Substitutions in a nanobody against a sigma-70 region 4 protein

The nanobody covers a largely helical surface of its target, an RNA polymerase sigma-70 region 4 domain-containing protein. A tryptophan and several other nonpolar side chains lie there among charged residues, many of them acidic.

Target sequence: MMAREELQAVRHTEQRMRALEIQLDAINRDLHSEAIQICESGDAMPRISKHLQECREELNREWDELIDSRNKIKHVISQIADGQYRDVLNLRYINALPWEQIAVELGYSWRQVHRLHKRAIAEFEKMA

Starting nanobody: QVQLVESGGGLVQAGGSLRLSCAASGFTSGIERTGWYRQAPGKQRELVAAIFSGGFTYYADFVEGRFTISRGNAKNTVYLQMNSLSVEDTAVYYCATTVRLEPDDLDRYWGQGTQVTVSS

Folding the sequences together gives this model.
């Protein structure tokens, strides 16, 4: 399958998980406010509550999918025999570092990092 | 090394209650979310309830107010209080904890599961 697409998506996993937590917290507050309103007015529509509950379920499902995908990617990387391949993939996709910082961390030139990355991706794709 | 130990499962009559525990060891902090999941025979595993580090909780619609997720005093134990159980709640219940042990070690760990069987 499209291993590069999975790798690129996982770079943003932590940002997406934080955004989902904020959305879930906001939905929880809306559901709490709606429950209070229903008790006070007596004519609130359950349709809005059902929509919010469905959104909440979908966001929780996505949260689980994000961590599952991250775990899968980390596992595949850990199976790569070459330590330099593991290092560049972890720094780029799990730690989400920019290329300049990866070059500093590894002590390589930009050209060396990109060549190493190309080889690491090929190895990852064989295992994915 | 993170380990999760589940307990509290068993056989209970319909309408009864059980309290599941999930105790985590191998870390001092960094827990971001703990969830209870269940898997009945022939069905996919599904999220039942979750509690985030900030205290926010989530419950699946099928819970219908019957279950409560909470954290213990030590913060490394999470409970699922299950009331008004029905035969449809029969499943293996798993806890899973997402934890950051190191800056680059955000991962999810699973318990072995505990069987809950509700008889009519």
């Amino acid at each position: 399958m499209m291993a590069r697409e999975e790798l690129q998506a996982v770079r943003h996993t932590e940002q997406r998980m934080r955004a989902l937590e904020i959305q879930l917290d906001a939905i929880n507050r809306d559901l709490h406010s709606e429950a209070i309103q229903i008790c006070e007015s007596g004519d609130a529509m359950p349709r809005i509550s059902k929509h919010l509950q469905e959104c909440r379920e979908e966001l929780n499902r996505e949260w689980d999918e994000l961590i599952d995908s991250r775990n899968k990617i980390k596992h595949v990387i850990s199976q790569i025999a070459d330590g330099q391949y593991r290092d560049v993939l972890n720094l780029r996709y799990i730690n989400a570092l920019p290329w300049e910082q990866i070059a500093v961390e590894l002590g390589y030139s930009w050209r060396q990092v990109h060549r190493l990355h190309k080889r690491a991706i090929a190895e990852f794709e064989k295992m994915a | 090394q993170v380990q999760l130990v589940e307990s509290g499962g068993g056989l209970v009559q319909a309408g009864g209650s059980l309290r599941l525990s999930c105790a985590a060891s191998g870390f001092t902090s960094g827990i971001e979310r703990t969830g209870w999941y269940r898997q009945a025979p022939g069905k996919q595993r599904e999220l039942v309830a979750a509690i985030f580090s900030g205290g926010f909780t989530y419950y699946a619609d099928f819970v219908e107010g019957r279950f409560t997720i909470s954290r213990g005093n030590a913060k490394n134990t999470v409970y699922l209080q299950m009331n008004s159980l029905s035969v449809e709640d029969t499943a293996v219940y798993y806890c899973a904890t997402t934890v950051r042990l190191e800056p680059d070690d955000l991962d999810r760990y699973w318990g072995q599961g505990t069987q809950v069987t509700v008889s009519s």

Every structure and binding effect described here is predicted by computer rather than measured. Numbering is sequential along each chain and follows no antibody scheme. Each mutant is made from and compared with the running best, initially the starting nanobody.

What happens on changing the binder's phenylalanine 52 to histidine? This residue, in the binding loop CDR2, rests against the target's Glu21, Leu24 and Trp63.

Result: Computed binding goes down, and the substitution is dropped. No reliable bound structure emerges, but histidine is probably too polar for a site lined by leucine and tryptophan.

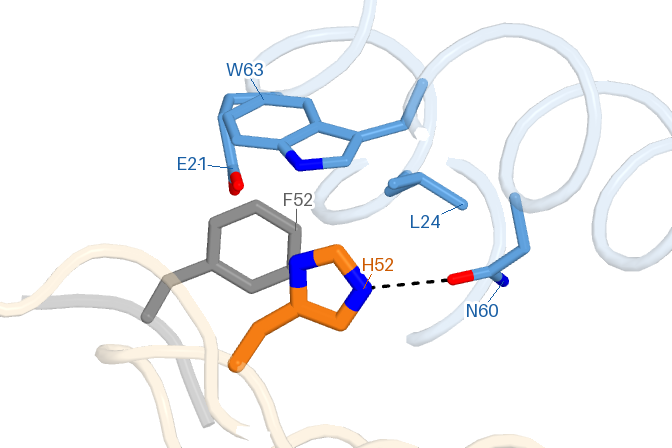
Phenylalanine 52 to histidine, with the old side chain gray, the new one orange, and target residues Glu21, Leu24, Asn60 and Trp63 blue. The close-ups each come from a single predicted structure, whose polar contacts are dashed; only those that persist from model to model count as bonds in the text.

What does threonine 98 to tryptophan do? The threonine, in CDR3, sits against the target's Trp63 and Ile67.

Result: The predicted effect is strongly negative, so Thr98 stays. The mutant cannot be placed with confidence; a large double ring may simply not fit.

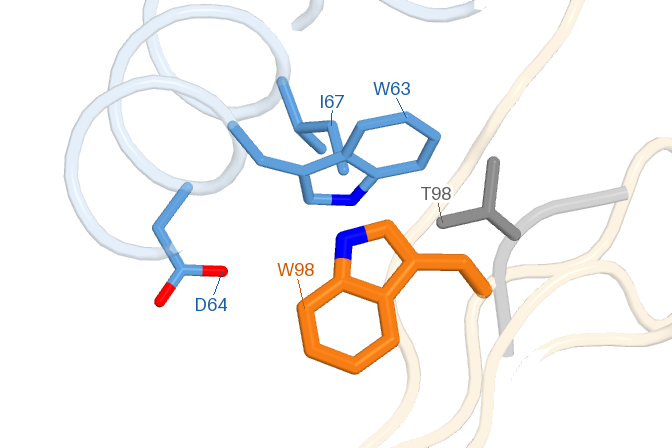
Threonine 98 to tryptophan, beside target residues Trp63, Asp64 and Ile67.

How does a mutant combining tyrosine 58 to phenylalanine and leucine 106 to phenylalanine fare? Tyr58, in CDR2, lies against the target's Arg56, Glu57 and Asn60. Leu106, in CDR3, contacts the target's Met17 and makes a backbone hydrogen bond to Arg70.

Result: It is predicted to bind more tightly and becomes the running best. Phe58 keeps the same neighbours, while Phe106 contacts the target's Glu14 and Met17 without the Arg70 bond. The binder's Tyr59 gains a backbone hydrogen bond to the target's Gln53. Broader packing may help, but neither substitution can be credited alone.

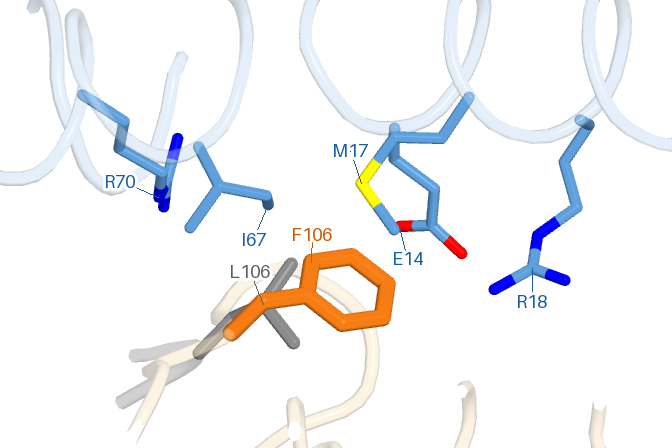
Leucine 106 to phenylalanine, with target residues Glu14, Met17, Arg18, Ile67 and Arg70.

What about threonine 98 to isoleucine? In the running best, the threonine only grazes the target's Trp63 and Ile67.

Result: Computed binding goes down sharply, and the mutant is set aside. Its placement is uncertain. Isoleucine might seem suited to these nonpolar neighbours, but it adds bulk and removes a hydroxyl, and either could matter.

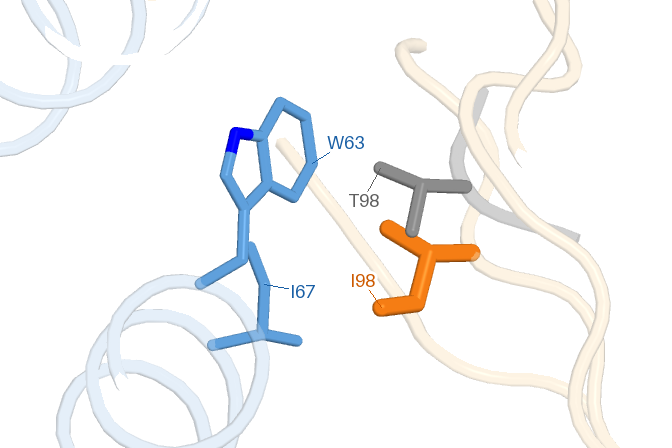
Threonine 98 to isoleucine, near the target's Trp63 and Ile67.

And threonine 98 to asparagine, at that same light contact with the target's Trp63 and Ile67?

Result: This mutant is predicted to bind far more weakly and yields no dependable structure. Thr98 is kept. Aromatic, aliphatic and polar replacements all lose, suggesting that threonine's compact shape, perhaps with its hydroxyl, matters more than polarity alone.

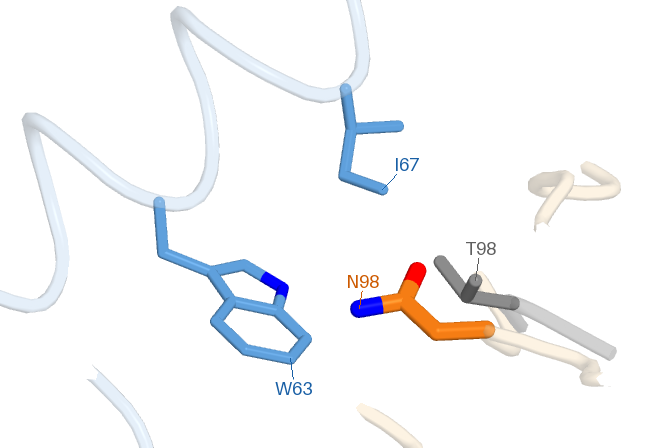
Threonine 98 to asparagine, near the target's Trp63 and Ile67.

What follows from phenylalanine 58 to histidine together with arginine 108 to tyrosine? Phe58 touches the target's Arg56, Glu57 and Asn60. Arg108, in CDR3, forms salt bridges with the target's Asp64 and Asp68 and leans on Ile67.

Result: The predicted effect is large and negative, and neither substitution is carried forward. The binding geometry is unresolved. Lost salt bridges, a more polar ring at position 58, or both could be responsible.

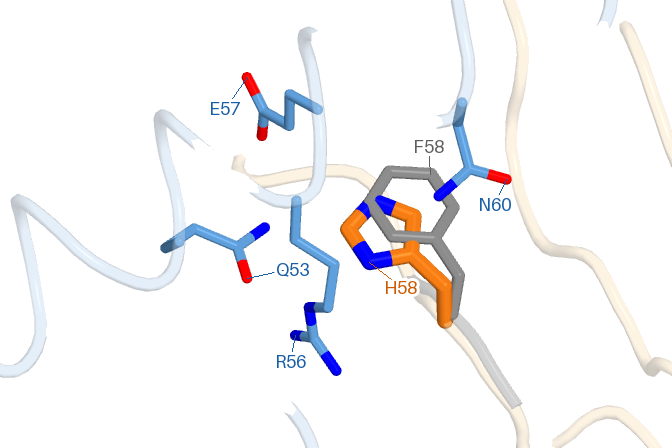
Phenylalanine 58 to histidine, overlaid on the earlier design's pose, with target residues Gln53, Arg56, Glu57 and Asn60.

How does arginine 33 to asparagine play out? This CDR1 arginine hydrogen-bonds to the target's Asn60, lies against Trp63 and forms a salt bridge with Asp64.

Result: Computed binding goes down steeply, so Arg33 remains. There is no trustworthy structure to inspect, but a short, neutral amide is unlikely to replace all these interactions.

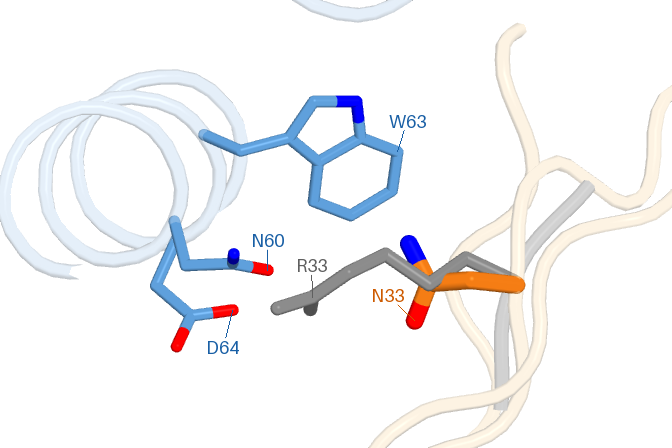
Arginine 33 to asparagine, overlaid on the earlier design's pose, with target residues Asn60, Trp63 and Asp64.

What is the effect of arginine 108 to lysine? The arginine pairs with the target's Asp64 and Asp68 and touches Ile67.

Result: Computed binding is essentially unchanged, and the running best keeps arginine. Lysine preserves both salt bridges and the Ile67 contact. Elsewhere, the binder's Phe106 reaches the target's Ile67, while its Phe52 loses touch with the target's Leu24. A long, positive side chain appears sufficient here.

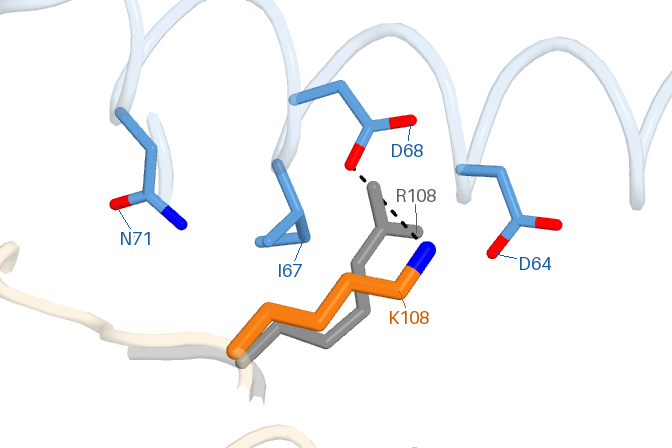
Arginine 108 to lysine, among target residues Asp64, Ile67, Asp68 and Asn71.

What comes of phenylalanine 58 to tryptophan? The existing ring lies along the target's Arg56, Glu57 and Asn60.

Result: The mutant is predicted to bind much more weakly and is discarded. It has no convincing bound arrangement, possibly because the larger ring crowds the target helix.

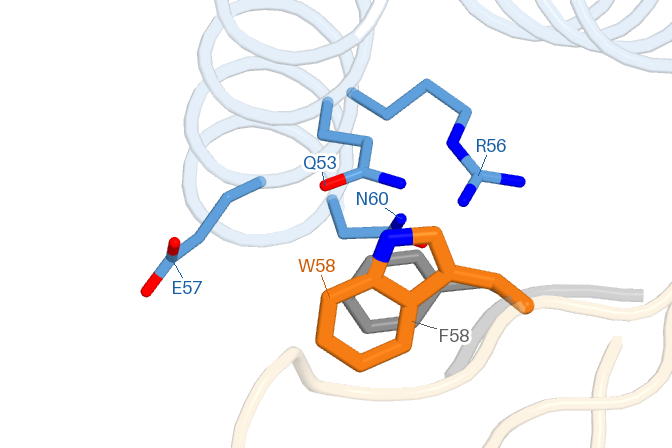
Phenylalanine 58 to tryptophan, with target residues Gln53, Arg56, Glu57 and Asn60.

What does phenylalanine 58 to histidine do by itself, at that contact with the target's Arg56, Glu57 and Asn60?

Result: Computed binding goes far down, and Phe58 stays. The new contacts are uncertain, but a smaller, polar ring may cover the carbon portions of those side chains poorly. Histidine alone could account for the earlier double mutant's loss, leaving the effect of tyrosine at binder position 108 unknown.

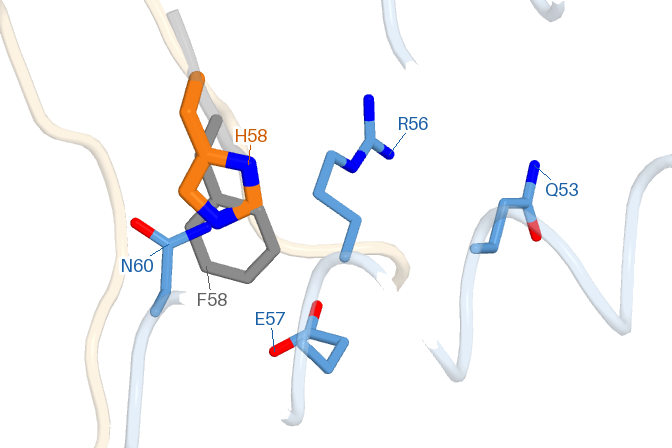
Phenylalanine 58 to histidine, with target residues Gln53, Arg56, Glu57 and Asn60.

How about arginine 33 to threonine? The arginine spans the target's Asn60, Trp63 and Asp64.

Result: A strongly negative predicted effect leaves Arg33 in place. As with asparagine, the complex cannot be modelled reliably. Both outcomes suggest a need for arginine's reach, its charge, or both.

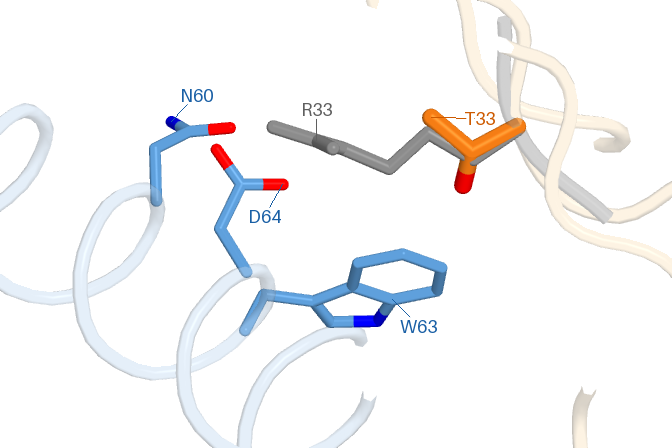
Arginine 33 to threonine, overlaid on the earlier design's pose, with target residues Asn60, Trp63 and Asp64.

What happens with phenylalanine 106 to valine? This CDR3 ring rests on the target's Glu14 and Met17.

Result: The mutant is predicted to bind far more weakly, so Phe106 is retained. Its position on the target is unclear. Valine is shorter than both leucine and phenylalanine and may fail to reach the target's Met17.

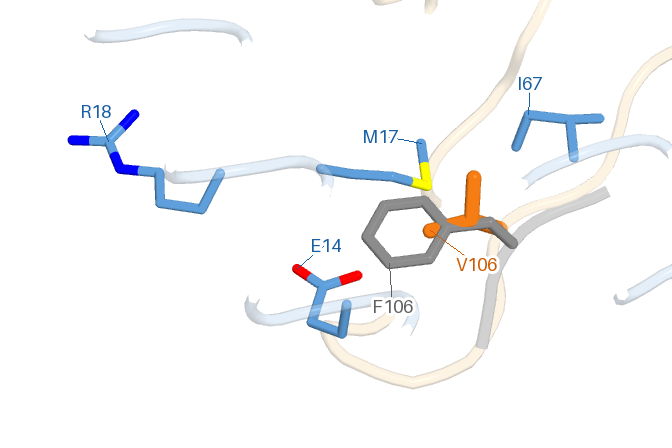
Phenylalanine 106 to valine, beside target residues Glu14, Met17, Arg18 and Ile67.

Does phenylalanine 58 to isoleucine alter the picture? A branched chain replaces the ring that touches the target's Arg56, Glu57 and Asn60.

Result: Computed binding goes down, and the running best stands. Ile58 contacts only Arg56. The binder's Asp61 gains a salt bridge to that arginine, but backbone hydrogen bonds to the target's Gln53 and Glu57 disappear, as does the contact between the binder's Phe52 and the target's Leu24. Across the substitutions at position 58, a flat, six-membered ring seems to seat this region best.

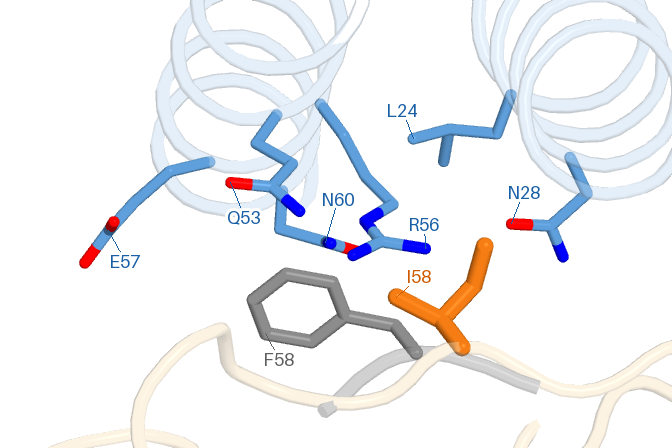
Phenylalanine 58 to isoleucine, with target residues including Gln53, Arg56, Glu57 and Asn60.

What does aspartate 104 to phenylalanine bring? This CDR3 residue makes a backbone hydrogen bond to the target's Arg70.

Result: The predicted effect is positive, making this the running best. Phe104 only brushes the target's Glu14, Arg70, Ile94 and Asn95, so its contacts do not clearly explain the gain. Removing a negative charge near Glu14 may contribute.

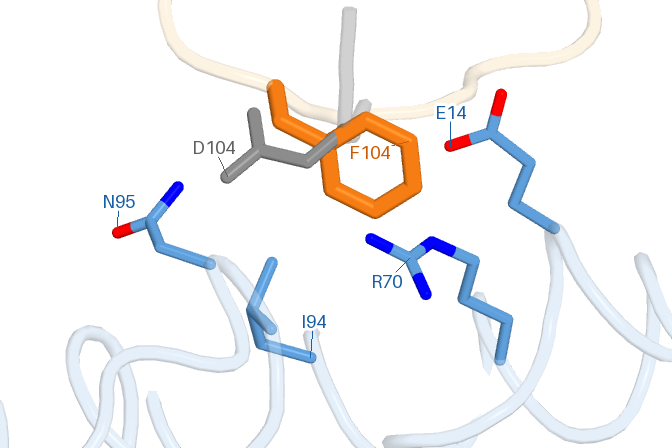
Aspartate 104 to phenylalanine, near target residues Glu14, Arg70, Ile94 and Asn95.

How does phenylalanine 56 to serine fare? In the running best, this CDR2 ring lies against the target's Leu24.

Result: Computed binding goes up, and the substitution is kept. Ser56 still touches Leu24 and adds a hydrogen bond to the target's Asp25. The binder's Thr57 regains a backbone hydrogen bond to the target's Asn28, seen in the starting design. A small hydroxyl-bearing residue probably suits this partly polar patch better.

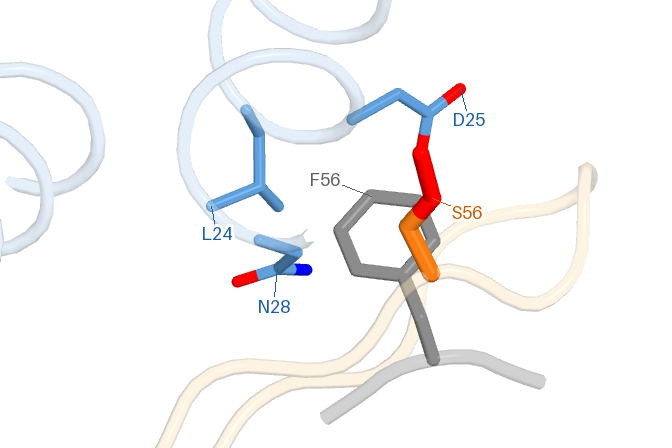
Phenylalanine 56 to serine, with target residues Leu24, Asp25 and Asn28.

The best design overall carries phenylalanine 56 to serine, tyrosine 58 to phenylalanine, aspartate 104 to phenylalanine and leucine 106 to phenylalanine. It is predicted to bind far more tightly than the start, with moderate confidence in the modelled interface.

Final nanobody: QVQLVESGGGLVQAGGSLRLSCAASGFTSGIERTGWYRQAPGKQRELVAAIFSGGSTFYADFVEGRFTISRGNAKNTVYLQMNSLSVEDTAVYYCATTVRLEPFDFDRYWGQGTQVTVSS

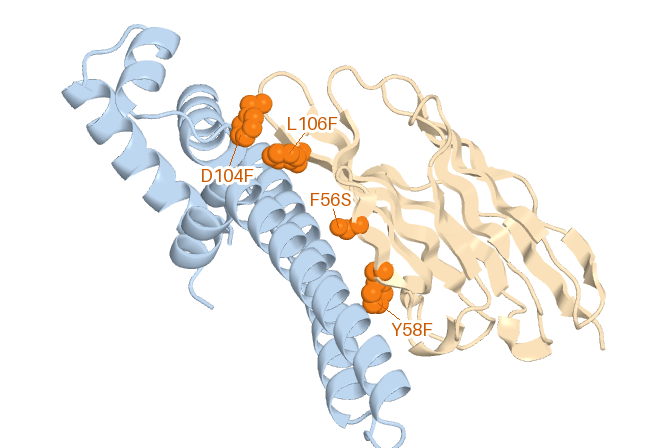
The whole final complex, with the target pale blue, the binder pale orange and side chains that differ from the start as orange spheres.

The predictions favor preserving the binder's contacts around the target's Trp63, Asp64 and Ile67. That means arginine at binder position 33, compact threonine at 98, phenylalanine at 52, and a long positive side chain, arginine or lysine, at 108.

Around this centre, they favor serine at binder position 56 and phenylalanine at 104, which in the final model settles against the target's Glu14 and Asn95. Phenylalanines at 58 and 106 are favored as a pair. The choices to avoid, by these predictions, are short neutral residues at 33, larger residues at 98, histidine at 52 or 58, tryptophan or isoleucine at 58, and valine at 106.